Fitting a nanobody to thioredoxin domain-containing protein 17

How can a binder cover an oily patch while also satisfying the charged groups around it? That is the problem posed by this site on thioredoxin domain-containing protein 17 from Lymnaeoidea, where leucine and methionine lie among glutamates and lysines. All structures and outcomes here come from computation, and none has been measured.

Target: MNMVRTISVHGYEALTKALSGIQGSVYILFSGSQDEYGVSWCPDCVKAEPVINKNLEKAPSDATFIHCHVGDRNYWKKQDNEFRKDPKFLVKCVPTLLKFGSPQRLEEEQLFKDDLIQMMFEED

Starting nanobody: EVQLVESGGGVVQPGGSLRLSCVASRITSLSSWMAWYRQTPGNQRDWLATISSRGRTVYADSVKGRFTVSRDNAKNTVYLQMNSLRPEDTALYYCRDMDYSYWGQGTLVTVSS

Predicted starting complex, target first:
Amino acid sequence: MNMVRTISVHGYEALTKALSGIQGSVYILFSGSQDEYGVSWCPDCVKAEPVINKNLEKAPSDATFIHCHVGDRNYWKKQDNEFRKDPKFLVKCVPTLLKFGSPQRLEEEQLFKDDLIQMMFEED
Amino acid sequence: EVQLVESGGGVVQPGGSLRLSCVASRITSLSSWMAWYRQTPGNQRDWLATISSRGRTVYADSVKGRFTVSRDNAKNTVYLQMNSLRPEDTALYYCRDMDYSYWGQGTLVTVSS
């Protein structure tokens, strides 16, 4: 059975803590944070999430998928926020899906394409 | 740091074809995922196609069936073959190194009668 472990984290500190001790491939989806009803300020993130979720079974069997909620819109608009500056991430936009430790990433409307997401999960 | 230079743009009639090139320099071998984008005045850059390091391709619906991306890693070059061109394809075309997010300067394509 191909079991992809999923983790949801909120903010930069929670992401860095979650990354410690994880083995195998790690994929991180960066998206705008959700309100108390689970609604993100990022419409493209809302559109991308179900497309990504239905393709998770294509990820390597040892993969961990982390859904990282970057913060509210005001935090995200700051060009010096931790996600934009950290050389491990260098996130420029949301949604972004990246393979941690690898330069490959998919951004924005690319995450509406099943074929691109599958390519990222299947190509080493 | 890689440097990307697009070429092959020009003026073409509707229904015509053009082949764009994107040459990567200041590297030994181009192994990144590469993409083509285009931009019209006053708009954001639109993603058109991506080609992986292994040559797998994915296209935006607006160009699928008309445009073909390919790569020649020995020449550090990515191509965009554009067929059945329409006036709405008029734009500045950019290649992008998706691994490191480097952009070229762009090459202008004008489709008009």

Numbering runs sequentially along each chain, not by an antibody scheme. Swaps are always in the nanobody, and the residues it touches are the target's. Each round is compared with the current lead, initially the starting design.

In round 1, CDR2's Ser52 rests on the target's Met119, and CDR3's Ser101 grazes Lys92. Do S52N and S101G bring about stronger binding?

Prediction: No, binding roughly matches the current lead, which stays. Asn52 keeps Met119 and adds a hydrogen bond to Glu123, while Gly101 has no lasting contact. The changes may be minor, or may cancel.

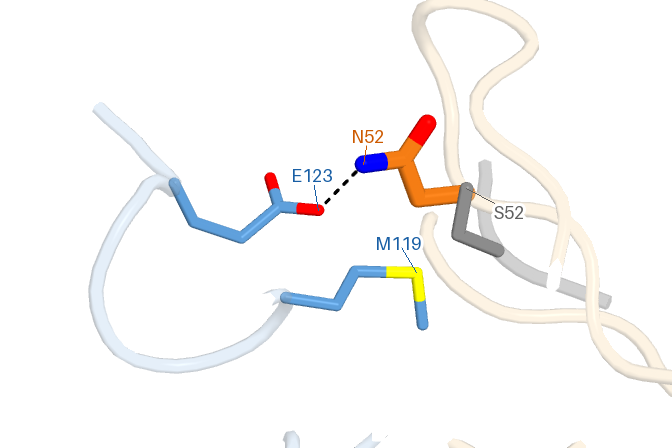
S52N beside the target's Met119 and Glu123, with the old side chain gray, the new one orange and target residues blue. Only one of the repeated predictions is pictured each time, with dashes for its possible hydrogen bonds; the description keeps to bonds found in a majority of the models.

In round 2, CDR2's Arg54 forms a salt bridge with Glu123, while Arg56 pairs with Glu122 and lies against Met119. True or false: the R54N, R56I variant would outperform the current lead.

Prediction: False, it would fall far short. No reliable bound arrangement emerges. Removing both positive charges probably leaves the target's glutamates without partners.

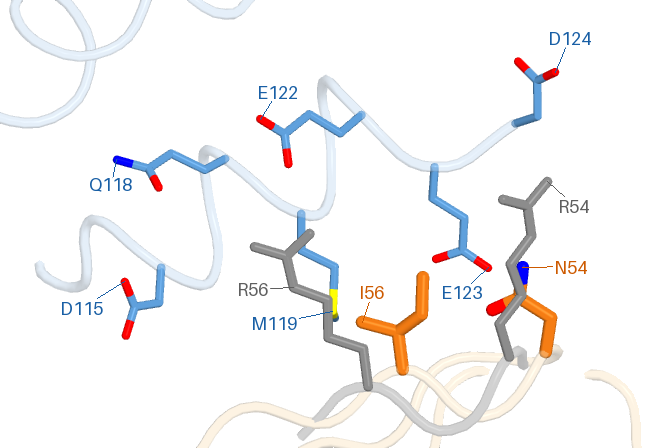
R54N and R56I near the target's Met119, Glu122 and Glu123.

Round 3 replaces the same glutamate-pairing arginines. Do R54Y and R56Y give better affinity?

Prediction: No, much poorer affinity, with placement again uncertain. Tyrosine offers a ring and a hydroxyl, but these seem a poor substitute for charge.

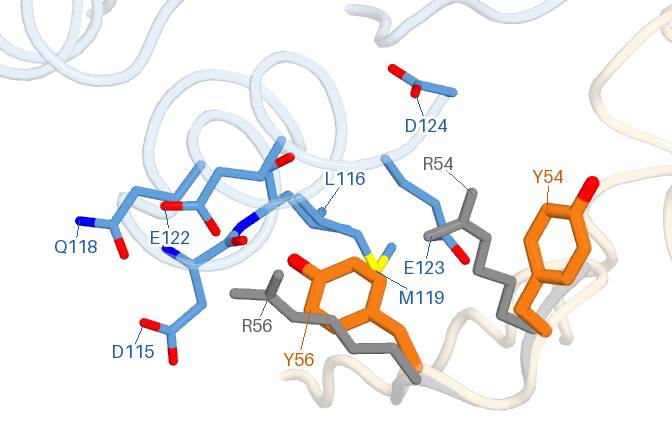
R54Y and R56Y, overlaid on the earlier pose, near the target's Met119, Glu122 and Glu123.

In round 4, CDR1's Trp33 covers Gln104, Met119, Met120 and Glu123, Ser52 meets Met119, and Arg54 pairs with Glu123. Do W33Y, S52R and R54H strengthen binding?

Prediction: No, binding weakens sharply. The complex is too uncertain to read. Crowding at 52 or the loss of Arg54's charge could contribute, but the swaps cannot be separated.

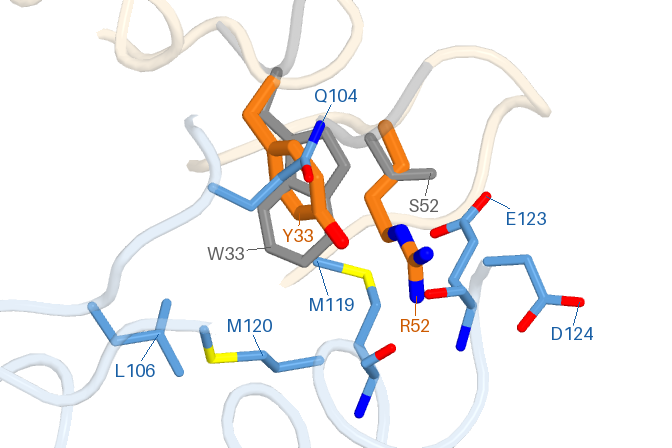
W33Y and S52R, overlaid on the earlier pose, near the target's Gln104, Met119, Met120 and Glu123.

Round 5 changes Ser52, against Met119, and its neighbor Ser53, which brushes Glu123. True or false: S52Y with S53G would beat the current lead.

Prediction: False, it would do far worse, with no dependable docking. Tyrosine may be too large here, and glycine may loosen CDR2.

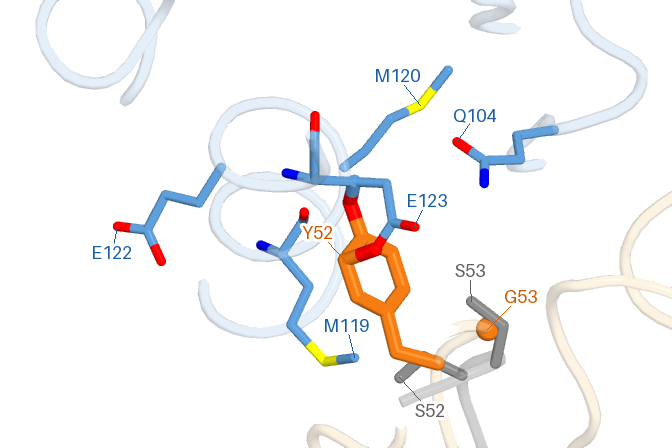
S52Y and S53G near the target's Met119, Glu122 and Glu123.

Round 6 alters Trp33, over both target methionines, Ser53, at the edge of Glu123, and CDR3's Met98, only lightly touching Pro103, Arg105 and Gln110. Do W33F, S53P and M98N improve affinity?

Prediction: Yes, better affinity, and this becomes the current lead. Phe33 keeps the methionines and reaches Leu106. Asn98 hydrogen-bonds to Gln110 and the backbone of Arg105, while Pro53 makes only glancing contact. The binder's Tyr37 also bonds to Gln110, and its Asp99 pairs with Arg105. A compact ring and an amide plausibly suit their oily and polar surroundings, though credit belongs to the set.

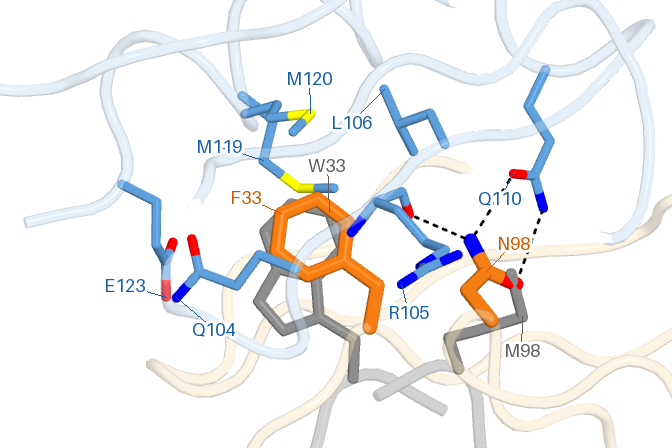
W33F and M98N among the target's Arg105, Leu106, Gln110, Met119 and Met120.

In round 7, Phe33 lies on Gln104, Leu106, Met119 and Met120, and Arg56 leans on Met119. Do F33Q and R56N produce stronger binding?

Prediction: No, binding is much weaker. Gln33 retains only Met119, Asn56 scarcely reaches the target, and the binder's Asn98 loses its bond to Arg105. Glutamine probably covers the oily patch poorly, and shortening the arginine may add to the loss.

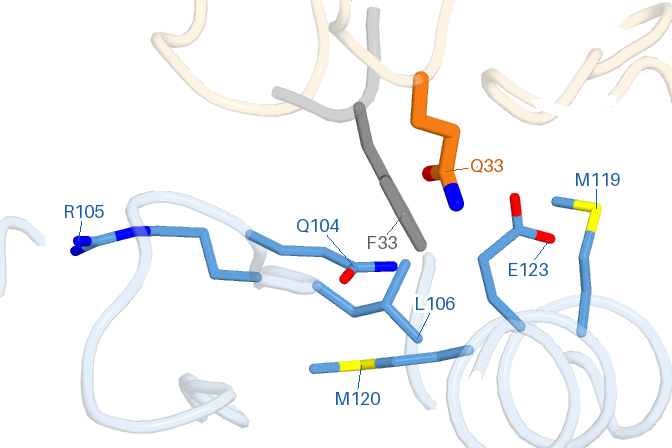
F33Q facing the target's Gln104, Leu106, Met119 and Met120.

In round 8, CDR2's Thr50 touches Leu116, and Asn98 bonds to Arg105 and Gln110. True or false: T50F with N98S would outperform the current lead.

Prediction: False, the two would roughly tie, so the lead stands. Phe50 spreads across Leu106, Leu116 and Met119, but the binder's Phe33 loses Leu106. Ser98 keeps only Gln110. Contacts appear to be traded more than gained.

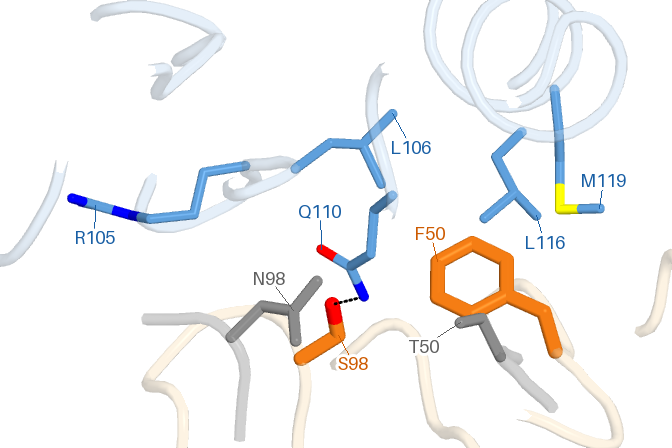
T50F and N98S near the target's Arg105, Leu106, Gln110, Leu116 and Met119.

Round 9 changes Thr50, on Leu116, and Arg56, on Met119. Do T50E and R56K give better affinity?

Prediction: No, far poorer affinity, and no trustworthy complex. Burying a carboxylate against leucine is likely costly, and lysine may not replace arginine despite sharing its charge.

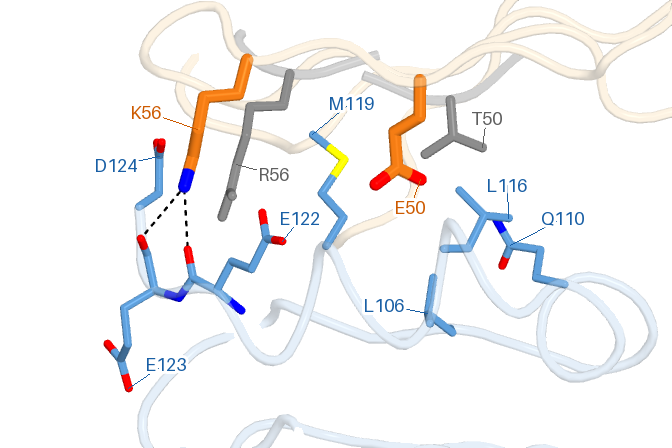
T50E and R56K near the target's Leu116, Met119 and Glu122.

In round 10, CDR3's Arg96 makes a salt bridge with Glu107, and Ser101 now sits against Lys92. Do R96H and S101N bring about stronger binding?

Prediction: Yes, stronger binding results, making this the current lead. His96 has no persistent contact and Asn101 just skims Lys92, although the binder's Asp99 gains Gln104 and its Tyr100 gains Pro103. These contacts do not readily explain the improvement.

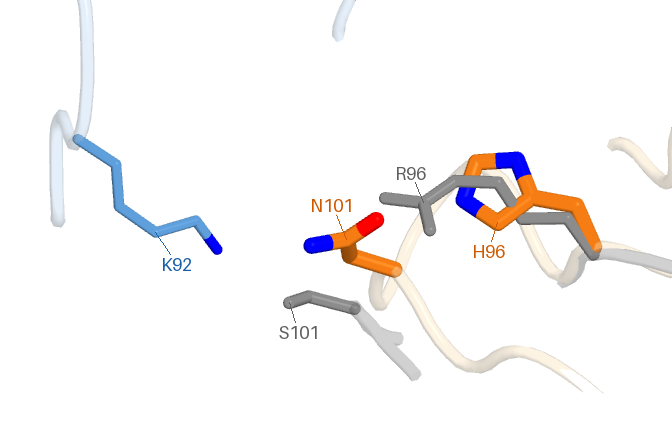
R96H and S101N, with the old binder overlaid on the new pose and the target's Lys92 drawn.

In round 11, Pro53 grazes Glu123, Asn98 bonds to Arg105 and Gln110, and CDR3's Tyr100 rests on Pro103. True or false: P53K, N98Y and Y100F together would surpass the current lead.

Prediction: False, they would trail it badly. Lys53 contacts Glu123 and Phe100 keeps Pro103. Tyr98 presses against Leu106, Gln110 and Leu116 but loses the amide's hydrogen bonds, suggesting that bulk cannot replace a polar fit there.

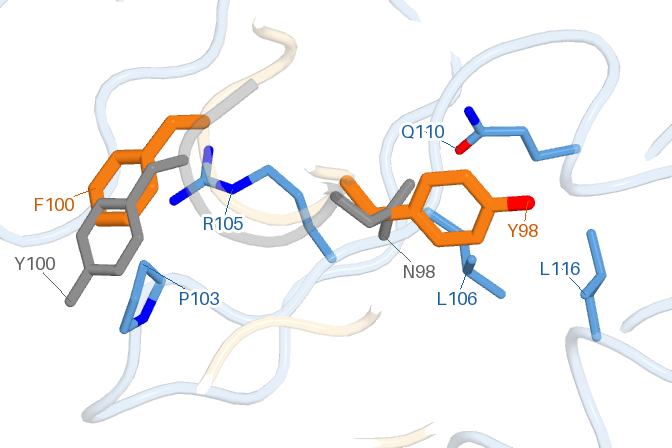
N98Y and Y100F near the target's Pro103, Arg105, Leu106, Gln110 and Leu116.

In round 12, Ser52 touches Met119 and bonds to Glu123, Arg56 spans Met119 and Glu122, and CDR3's Asp99 meets Pro103 and Gln104. Do S52H, R56K and D99W improve affinity?

Prediction: No, affinity is much poorer. His52 bonds to the backbone of Glu123, Lys56 keeps its salt bridge to Glu122 but leaves Met119, and Trp99 reaches the target's Leu98, Pro103 and Arg105. The whole nanobody shifts, perhaps to accommodate the larger rings.

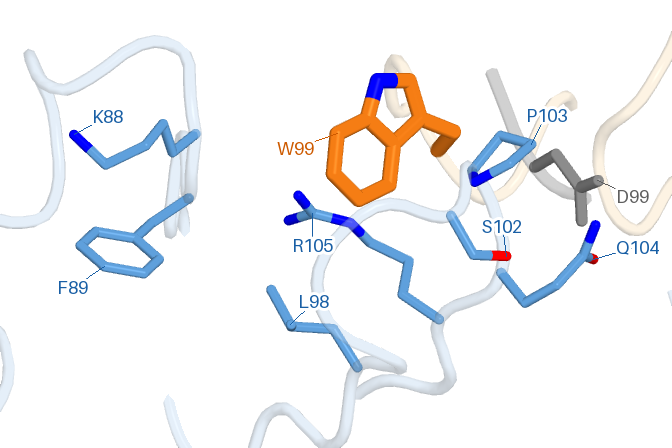
D99W near the target's Leu98, Pro103, Gln104 and Arg105.

Round 13 again changes Ser52, at Met119 and Glu123, and Asp99, at Pro103 and Gln104. Do S52D and D99N strengthen binding?

Prediction: Yes, binding strengthens, and this is now the current lead. Asn99 keeps Pro103, while Asp52 sits close to Glu123, a like charge that would normally repel. Elsewhere, the binder's Phe33 regains Leu106 and Met120, and its Tyr37 bonds to Gln110. Better seating may outweigh the repulsion, but neither swap is tested alone.

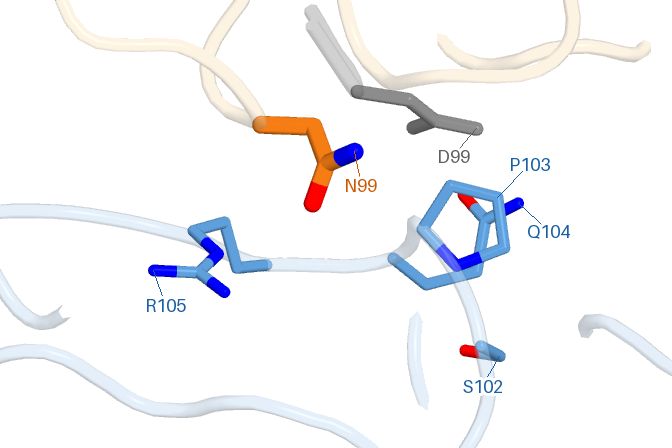
D99N beside the target's Pro103, Gln104 and Arg105.

In round 14, CDR1's Ser32 brushes Pro103, and Phe33 covers Gln104, Leu106, both methionines and Glu123. True or false: S32I with F33W would outperform the current lead.

Prediction: False, it would underperform by a wide margin. Ile32 finds no stable partner. Trp33 hydrogen-bonds to Glu123 but misses Leu106, as it does in the starting design, hinting that the larger ring fits less well.

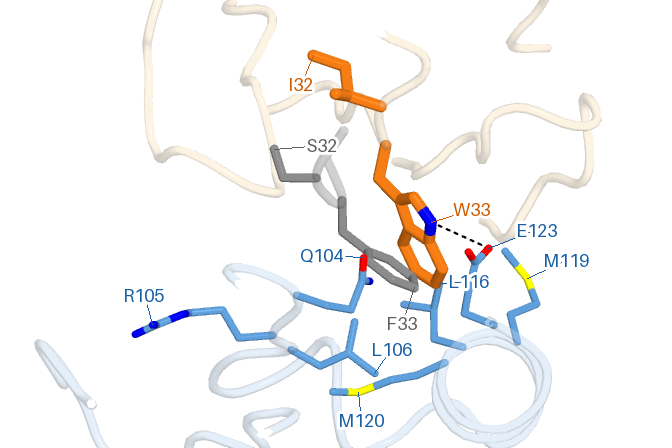
S32I and F33W near the target's Leu106, Met119, Met120 and Glu123.

In round 15, CDR2's Val58 nestles among Lys113, Asp115, Leu116 and Met119, and Asn98 bonds to Lys92, Arg105 and Gln110. Do V58A and N98R give better affinity?

Prediction: No, far poorer affinity, without a credible binding mode. Alanine may leave a gap, while arginine would bring bulk and positive charge near the target's Lys92 and Arg105.

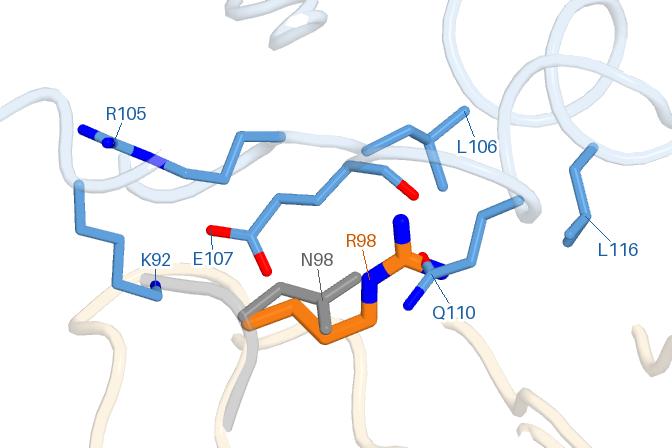
N98R, overlaid on the earlier pose, near the target's Lys92, Arg105 and Gln110.

In round 16, Phe33 occupies the patch around Leu106 and the methionines, and Arg56 lies on Met119 while pairing with Glu122 and Glu123. Do F33Y and R56Y bring about stronger binding?

Prediction: No, binding weakens greatly, and the placement is unresolved. Losing the salt bridges is a likely cause, and a hydroxyl may also be unwelcome on the oily patch.

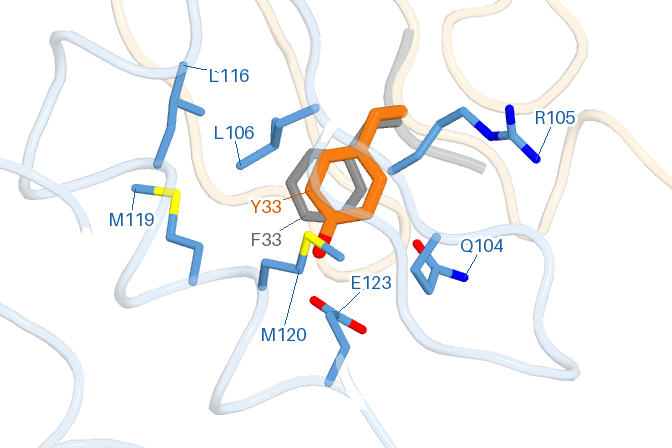
F33Y, overlaid on the earlier pose, near the target's Leu106, Met119 and Met120.

Which design comes out best overall? It is the one from round 13, carrying W33F, S52D, S53P, R96H, M98N, D99N and S101N. It is predicted to bind far better than the start, with a confidently modelled interface.

Final nanobody: EVQLVESGGGVVQPGGSLRLSCVASRITSLSSFMAWYRQTPGNQRDWLATIDPRGRTVYADSVKGRFTVSRDNAKNTVYLQMNSLRPEDTALYYCHDNNYNYWGQGTLVTVSS

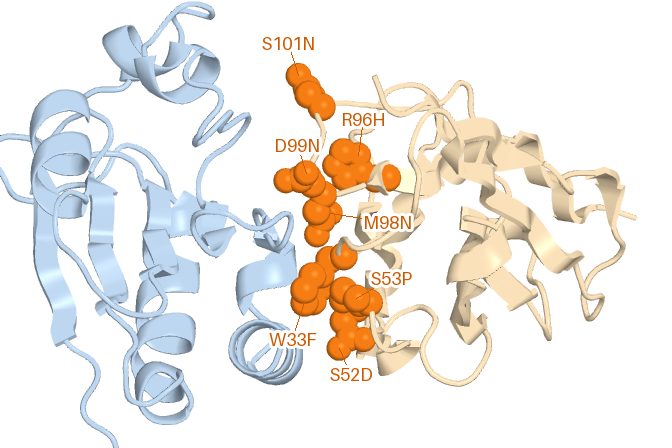
The final complex, with the target pale blue, the binder pale orange and side chains that differ from the start as orange spheres.

What does this target want from a binder? The predictions favor nonpolar cover over its Leu106, Leu116, Met119 and Met120, supplied by the binder's Phe33, Thr50 and Val58 with framework Trp47. Around that core they favor matched partners: the binder's Arg56 for the target's Glu122 and Glu123, Asp61 for Lys113, and Tyr37 with a small polar residue at 98, preferably asparagine, for Gln110 and the Arg105 backbone.

They also favor compact side chains at binder positions 52 and 99. They disfavor designs that replace Arg54 or Arg56, although Arg54 has no clear contact in the final complex, and those with bulk at 98, an acid at 50 or a polar side chain at 33. Because every round combines swaps, these preferences remain inferences.